# Fitting a nanobody to a Sphingobium NTF2 family protein

The surface this nanobody covers is a patch of β-strands, edged by loops and part of a helix, on a nuclear transport factor 2 (NTF2) family protein from Sphingobium. The strands carry several hydrophobic side chains, with charged and polar groups nearby.

Target sequence: MSNSDETFAACARLTAAFAVLVDHHRYEELGELFTEDCRFERPGATLSSRAELVAFMSQRDRAQLTRHLCQPPLIVETGPDEATGITYLAFLQGEAQEGGVGKLTGVTAMAEYHDLFRKTPEGWRIAERRVVPMMMAG

Starting nanobody: QVQLVESGGGLVQAGDSLRLSCAASGRTGSINKMGWFRQAPGKERERVASIHIEFGVTDYADSVKGRFTISRDNAKRTLYLQMNTLKPEDTAVYYCAARSVSGTDYWGQGTQVTVSS

In silico complex, binder last:
Amino acid sequence: MSNSDETFAACARLTAAFAVLVDHHRYEELGELFTEDCRFERPGATLSSRAELVAFMSQRDRAQLTRHLCQPPLIVETGPDEATGITYLAFLQGEAQEGGVGKLTGVTAMAEYHDLFRKTPEGWRIAERRVVPMMMAG
Amino acid sequence: QVQLVESGGGLVQAGDSLRLSCAASGRTGSINKMGWFRQAPGKERERVASIHIEFGVTDYADSVKGRFTISRDNAKRTLYLQMNTLKPEDTAVYYCAARSVSGTDYWGQGTQVTVSS
């Protein structure tokens, strides 16, 4: 596997993992995808560490039924230990139902993740993520 | 299923500030947007501000842009409206609203804001 293929695969794994972990309310594990001194930005929140990110995400209502459906990222290598990415995502939120299968009303938002990735001694991590909402359901 | 309780209204002078609060309780897991509406005597209810729960995107009526700020404390499930530079035309009953992903709207009982000149 070439260096660019390895970089893409590592960064894509981080993006996929984030989506699963946030939707399954596994926030400590989600924090491990980021560098300790990461930055995370979205409208109304600017977070300056892994610890702040985990605290922020832990405030999500655990009764939420969500799916962050991410496309494979567009990855651009910017150095031997650095890459940027843009990931398109569709956001769905449903209503939990007795009996396990929730009620879905469709895609409720579309957004982009604009990411900076860094290769650390422990592997690739998200160093910066900016969430850019593009479309919201009416 | 979802209860919304407003507080913080009152009588103030033009130019003053007020902060409204709305505590949400019950089955809030399907709520994806919250907002503030107001209704002055003899007028239709109008949207003042809204916020998307997951993404934090806000929207404001033109009449309040730059003066009012909506925010939410996710841990407390509490919505706020900071109202600065109040004018007599801001006098109204202010309602907290929440919308579920299925399109169901929930409303609070309202809190009176009166701005005297």
């Amino acid at each position: 596997m070439s260096n660019s293929d390895e970089t893409f695969a590592a960064c894509a794994r981080l993006t996929a993992a984030f989506a699963v972990l946030v939707d399954h309310h596994r926030y400590e594990e989600l924090g491990e995808l980021f560098t300790e001194d990461c930055r995370f930005e979205r409208p109304g929140a600017t977070l300056s560490s892994r610890a702040e990110l985990v605290a922020f995400m832990s405030q999500r209502d655990r009764a939420q039924l969500t799916r962050h459906l991410c496309q494979p990222p567009l990855i651009v290598e910017t150095g031997p230990d650095e890459a940027t990415g843009i990931t398109y995502l569709a956001f769905l939120q449903g209503e939990a139902q007795e009996g396990g299968v929730g009620k879905l009303t469709g895609v409720t938002a579309m957004a982009e993740y604009h990411d900076l990735f860094r290769k650390t001694p422990e592997g690739w991590r998200i160093a910066e993520r900016r969430v850019v909402p593009m479309m919201m359901a009416g | 299923q979802v209860q919304l309780v407003e507080s913080g209204g009152g009588l103030v002078q033009a130019g003053d500030s007020l902060r409204l609060s709305c505590a949400a309780s019950g089955r809030t897991g399907s709520i994806n947007k919250m907002g503030w509406f107001r209704q002055a005597p003899g007028k239709e209810r109008e949207r003042v501000a809204s916020i998307h729960i997951e993404f934090g995107v806000t929207d404001y009526a033109d009449s309040v842009k730059g003066r009012f700020t909506i925010s939410r404390d996710n841990a407390k499930r509490t919505l706020y409206l900071q109202m600065n530079t109040l004018k007599p035309e801001d006098t109204a009953v202010y309602y907290c609203a929440a919308r579920s992903v299925s399109g169901t709207d929930y409303w609070g009982q309202g809190t009176q804001v009166t701005v005297s000149s």

All structures and changes in binding described here are computed predictions, and none has been checked by experiment. Residues are numbered sequentially along each chain, without an antibody numbering scheme. Each round makes a replacement in the nanobody and compares it with the reference, meaning the best design so far.

## Round 1: F55N

What happens when the aromatic Phe55 in CDR2 becomes a small, polar asparagine?

Result: Predicted affinity decreases sharply, so the starting design remains the reference. Phe55 lies against the target's Phe91, Ala109, Ala111, Val131 and Met136. With asparagine, the nanobody cannot be placed reliably, which suggests that covering this hydrophobic patch anchors the complex.

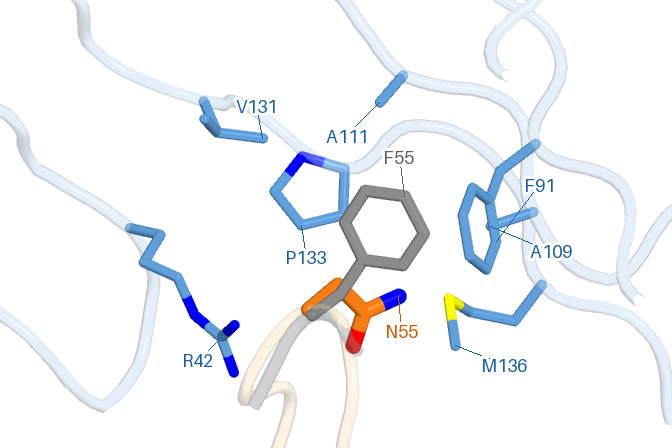
F55N, with the old side chain in gray, the new one in orange, and target residues including Phe91, Val131 and Met136 in blue. Dashes in these pictures mark polar contacts in a single prediction; the text follows the consensus of the predictions, so the two can differ.

## Round 2: R99T

How does the design respond when the long, charged Arg99 in CDR3 becomes threonine?

Result: The replacement is expected to hurt, and arginine stays. Neither residue makes a stable contact with the target in this comparison, so the contacts do not explain the loss.

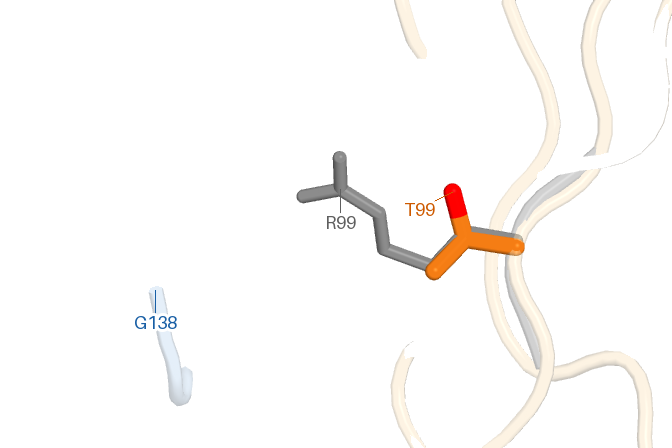
R99T, shown with the target's Gly138.

## Round 3: G29L

What follows from giving Gly29 in CDR1 a leucine side chain?

Result: The variant underperforms badly in silico and is set aside. The glycine backbone hydrogen-bonds to the target's Asp61 and Gln93, whereas leucine only grazes Asp61. Nearby, the nanobody's Thr28 and Ile31 lose their hydrogen bonds, and its Ser30 shifts from target Glu95 to Gln64. The added bulk appears to rearrange the loop.

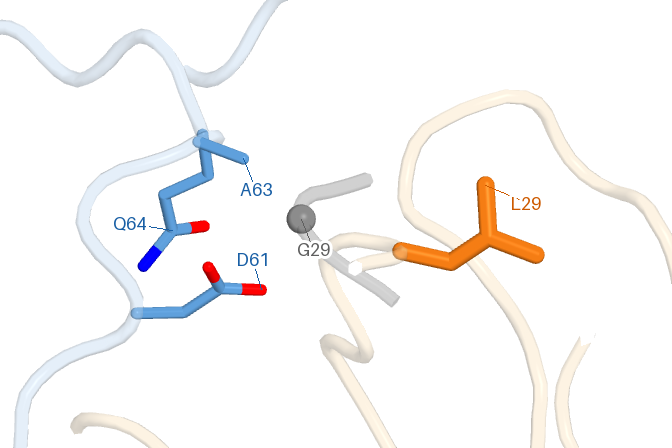
G29L beside target residues Asp61, Ala63 and Gln64.

## Round 4: F55Y

Tyrosine is phenylalanine with an added hydroxyl. How does it fare at position 55 in CDR2?

Result: It is predicted to be strongly deleterious, and Phe55 is retained. The ring still meets the target's Phe91, Ala109 and Val131 and adds Pro133, but loses Ala111 and Met136. A polar tip may be hard to bury here, displacing the ring.

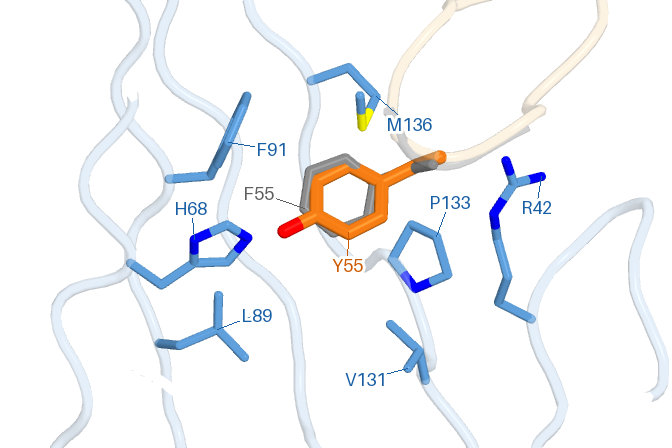
F55Y among target residues including Phe91, Val131, Pro133 and Met136.

## Round 5: S102A

What is the effect of removing the hydroxyl from Ser102 in CDR3?

Result: Predicted affinity decreases steeply, so serine stays. Ser102 hydrogen-bonds to the target's Glu95, while alanine only brushes Glu95 and Thr105. The missing bond is the likely cost in this reference.

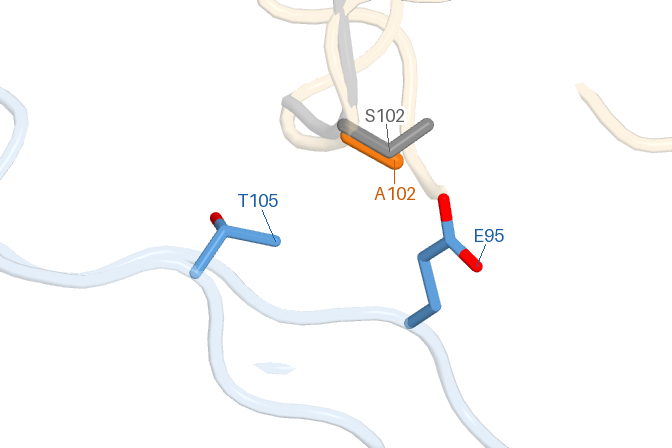
S102A with the target's Glu95 and Thr105.

## Round 6: V57T

Threonine has the shape of valine but is more polar. What does it do at position 57 in CDR2?

Result: The variant underperforms in silico, leaving the reference unchanged. Both residues rest on the target's Pro133, and threonine also reaches Pro43. Proline rings offer a hydroxyl no bonding partner, which may be why the extra contact does not pay.

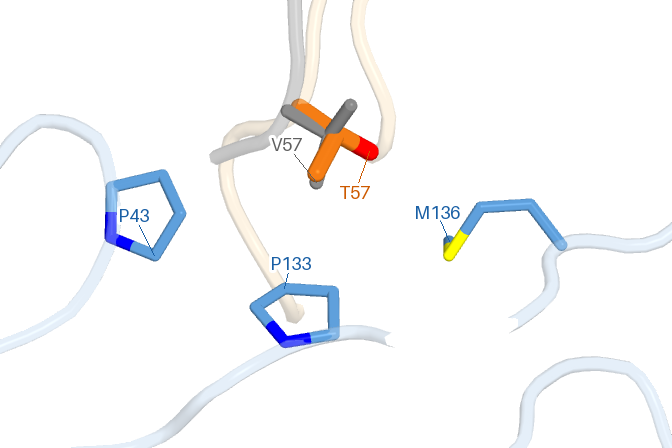
V57T near target residues Pro43, Pro133 and Met136.

## Round 7: S30L

What if the small Ser30 in CDR1 becomes a larger, hydrophobic leucine?

Result: This is predicted to be deleterious and is dropped. Either side chain lies against the target's Glu95, but the nanobody's Phe55 loses contact with target Ala111. Leucine gains no new partner and is plausibly a poor neighbor for a charged residue.

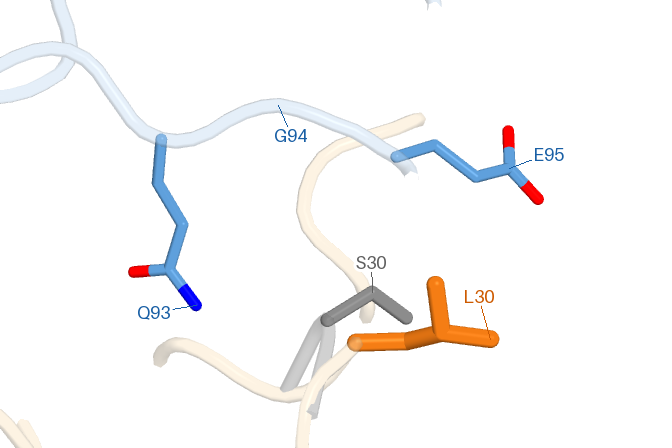
S30L alongside the target's Gln93, Gly94 and Glu95.

## Round 8: I31V

What comes of shortening Ile31 in CDR1 by one carbon?

Result: The replacement is predicted to be neutral, and the reference keeps isoleucine. Position 31 hydrogen-bonds to the target's Gln93 through its backbone, which valine does too.

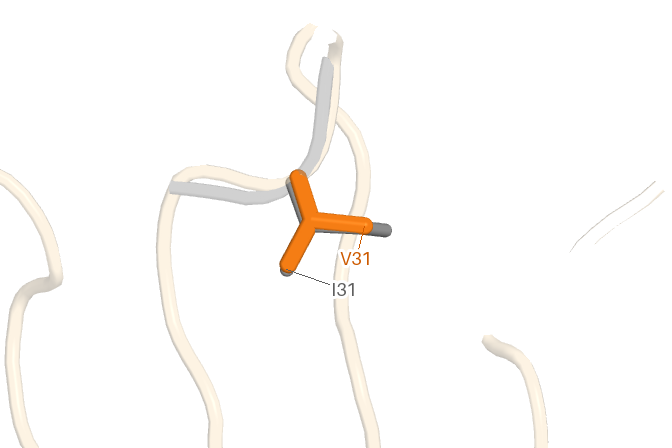
I31V, with no target residue near enough to be drawn.

## Round 9: G29R

How does a flexible, positively charged arginine do in place of Gly29 in CDR1?

Result: It is expected to hurt greatly, so glycine remains. Arginine touches the target's Ala63 and keeps the backbone bond to Gln93, but loses the one to Asp61. As with leucine, the nanobody's Thr28 and Ile31 lose their hydrogen bonds. Similar damage from such different side chains points to a problem of space or backbone shape.

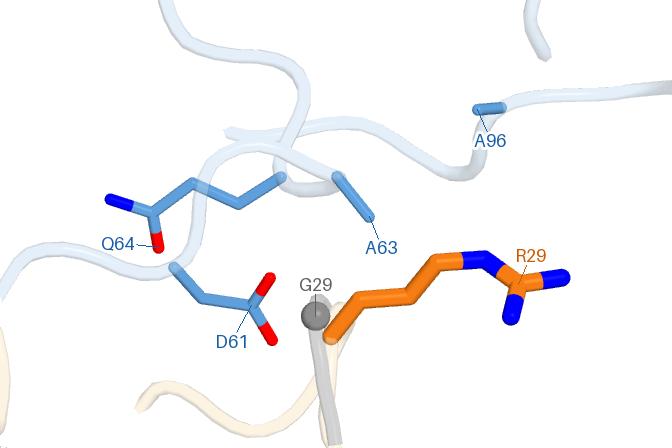
G29R with target residues Asp61, Ala63, Gln64 and Ala96.

## Round 10: E54V

What happens when the acidic Glu54 in CDR2 gives way to valine?

Result: A large decrease in predicted affinity keeps glutamate in place. Valine preserves the backbone bond to the target's Arg42 and the contact with Phe91, but gives up a salt bridge with Arg60 and a hydrogen bond to His68. These polar partners probably need the carboxylate to make up for water lost on binding.

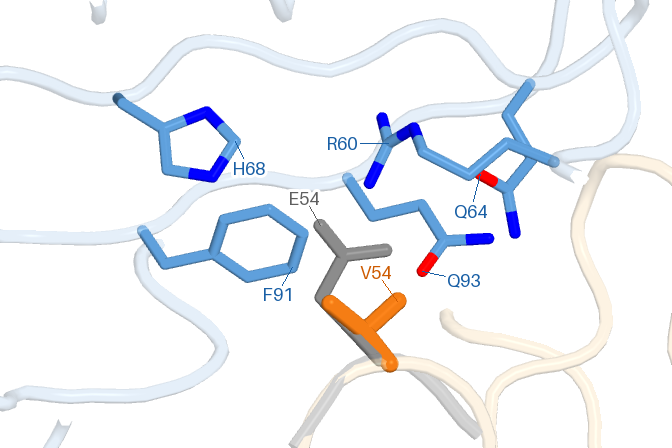
E54V among target residues including Arg60, His68 and Phe91.

## Round 11: H52Y

What does the design make of a longer aromatic side chain at His52 in CDR2?

Result: Predicted affinity increases, and H52Y becomes the reference. Tyrosine keeps the contact with the target's Met136 and adds a hydrogen bond to the backbone of Ala137, so its greater reach is a plausible cause. Elsewhere, the nanobody's Asn32 meets target Thr108 and the backbone of its Ile53 bonds to target Arg42, although its Glu54 loses the bond to His68.

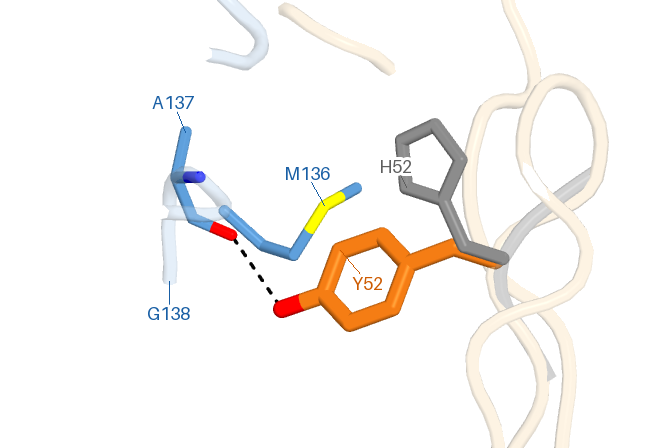
H52Y next to the target's Met136, Ala137 and Gly138.

## Round 12: V101S

What is the effect of trading the hydrophobic Val101 in CDR3 for serine?

Result: Predicted affinity is about the same, and valine stays. Valine lies along the target's Gln93, Gly94 and Glu95, with a backbone bond to Thr105. Serine contacts only Gln93, hydrogen-bonding to its backbone. Bonds gained from the nanobody's Lys33 and Glu54 to target Gly138 and His68 may offset the smaller footprint.

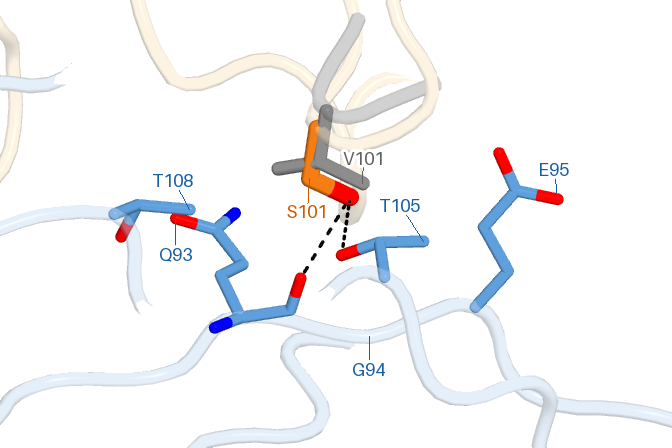
V101S with target residues including Gln93, Glu95 and Thr105.

## Round 13: V101Y

And what if the same CDR3 position takes a tyrosine?

Result: The variant underperforms by a wide margin in silico and is discarded. Tyrosine keeps valine's partners and adds hydrogen bonds to the target's Glu95. However, Ser30, Ile31 and Asn32 in CDR1 lose their respective contacts with target Glu95, Gln93 and Thr108. The large ring may make its local gains by crowding the neighboring loop.

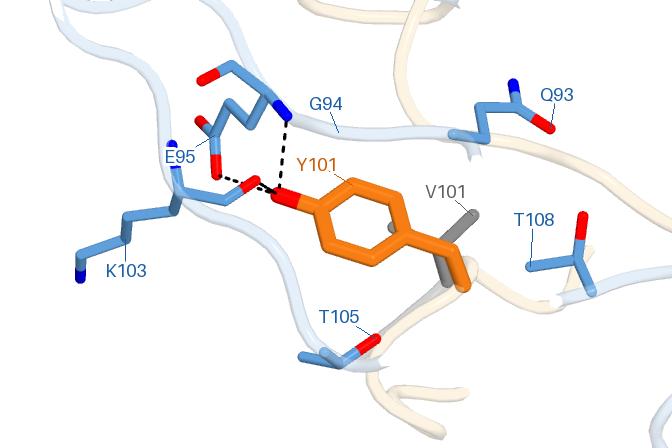
V101Y with target residues including Gln93, Glu95, Thr105 and Thr108.

## Round 14: G56A

What does adding a methyl group to Gly56 in CDR2 do?

Result: Predicted affinity decreases, so glycine is kept. Glycine only skims the target's Arg42 and Pro43, while alanine settles against Pro43. The nanobody's Glu54 regains its bond to target His68, but its Ile53 loses the backbone bond to Arg42. Even a methyl group may shift this loop unfavorably.

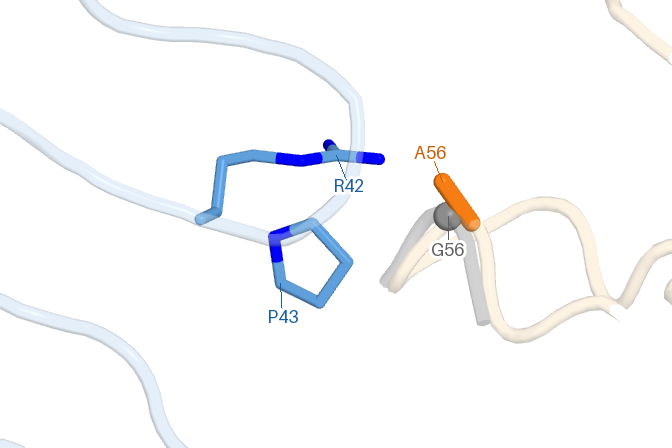
G56A beside the target's Arg42 and Pro43.

## Round 15: N32Y

How does a tyrosine fare in place of the smaller Asn32 in CDR1?

Result: It outperforms the reference in silico, and N32Y is carried forward with H52Y. Asparagine touches only the target's Thr108, whereas tyrosine also covers Ala137 and hydrogen-bonds to the backbone of Gly138. The nanobody's Lys33, Glu54 and Phe55 gain contacts with target Gly138, His68 and Met136, respectively. A closer fit to the target's C-terminal tail seems to help outweigh the loss of the bond from nanobody Ser102 to target Glu95.

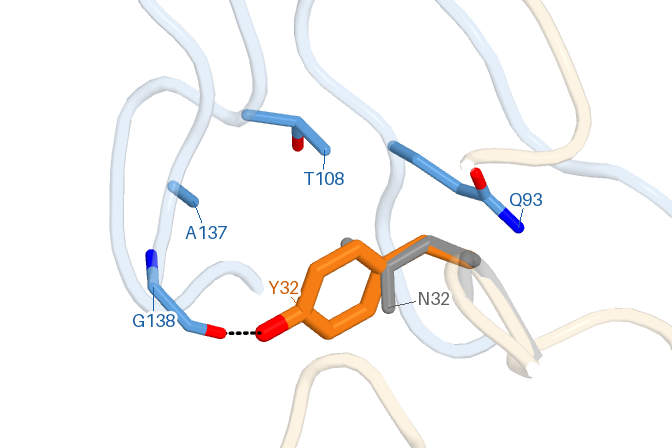
N32Y with target residues Gln93, Thr108, Ala137 and Gly138.

## Round 16: Y52V

What happens if Tyr52 in CDR2 becomes a compact valine?

Result: The replacement is predicted to be deleterious, and tyrosine stays. Valine still touches the target's Met136 but loses both the packing and the hydrogen bond at Ala137. The nanobody's Tyr32 also parts from Ala137, and its Arg99 loses a bond to target Gly138 that is present in the reference. This supports the idea that reaching the tail matters.

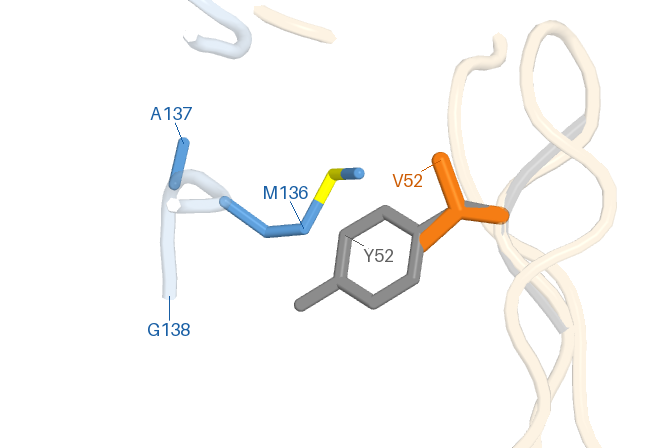
Y52V next to the target's Met136, Ala137 and Gly138.

## Round 17: G29L

With N32Y+H52Y in place, how does leucine do at position 29 in CDR1?

Result: It is again expected to hurt severely and is not adopted. Leucine keeps glycine's backbone bond to the target's Gln93 and adds contacts with Asp61 and Ala63. Yet the nanobody's Thr28, Ile53 and Glu54 lose hydrogen bonds to target Asp61, Arg42 and His68. Every replacement tried at Gly29 breaks the Thr28 bond, suggesting that the loop's fit depends on glycine.

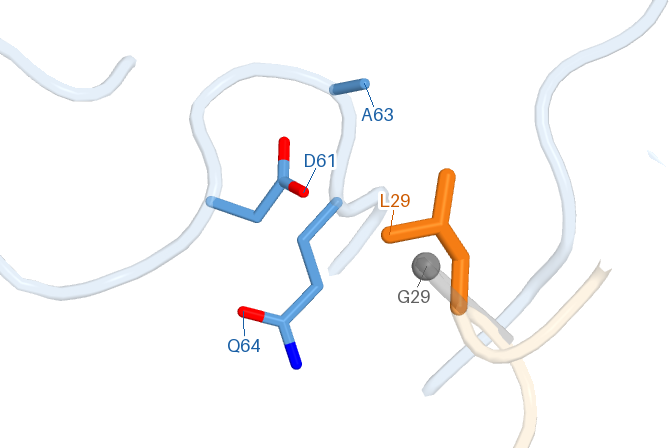
G29L in the N32Y+H52Y design, with target residues Asp61, Ala63 and Gln64.

## Round 18: G56L

What does a branched leucine bring in place of Gly56 in CDR2?

Result: Predicted affinity decreases greatly, and the reference stands. Leucine rests on the target's Gly44, in place of glycine's faint contacts with Arg42 and Pro43. The nanobody's Phe55 gains contacts, but its Ile53, Glu54 and Arg99 lose hydrogen bonds. Alanine also costs the Ile53 bond, so a side chain here probably distorts the loop, more so as it grows.

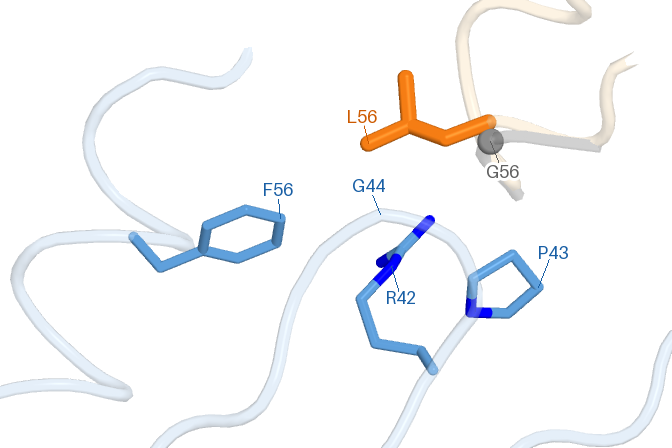
G56L near target residues including Arg42, Pro43 and Gly44.

## What this target wants from a binder

The best design is N32Y+H52Y, which far outperforms the starting nanobody in silico and has a confidently modelled interface.

Final sequence: QVQLVESGGGLVQAGDSLRLSCAASGRTGSIYKMGWFRQAPGKERERVASIYIEFGVTDYADSVKGRFTISRDNAKRTLYLQMNTLKPEDTAVYYCAARSVSGTDYWGQGTQVTVSS

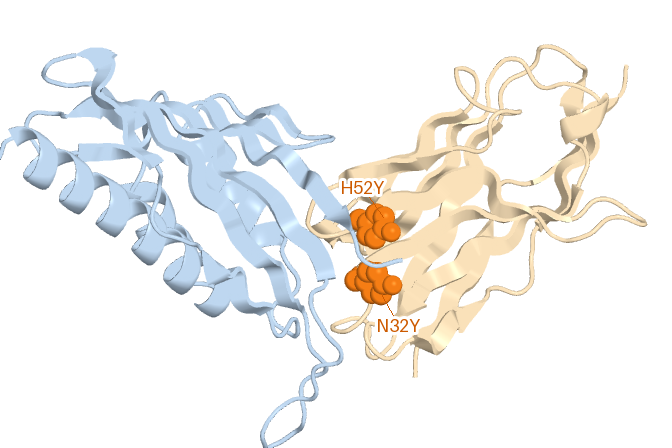
The final complex, with the target in pale blue, the nanobody in pale orange and the N32Y+H52Y side chains as orange spheres.

The predictions favor a CDR2 with phenylalanine at 55, covering the hydrophobic strands around the target's Phe91, and glutamate at 54, paired with target Arg60 and His68. They also favor tyrosines at nanobody positions 32 and 52, which can both lie against the target's tail and hydrogen-bond to its backbone at Ala137 and Gly138.

Around this core, the preferred nanobody keeps glycine at 29 and 56, serine at 30, valine at 57 and arginine at 99. Serine is favored over alanine at 102 in the starting design, though its hydrogen bond is absent from the final one. Position 31 accepts isoleucine or valine, and position 101 valine or serine.

The predictions argue against polar replacements at 55 or 57, removing the charge at 54, adding side chains to either glycine, and bulk at 30 or 101. On this surface, a new contact is often expected to hurt when it comes at the expense of its neighbors' hydrogen bonds.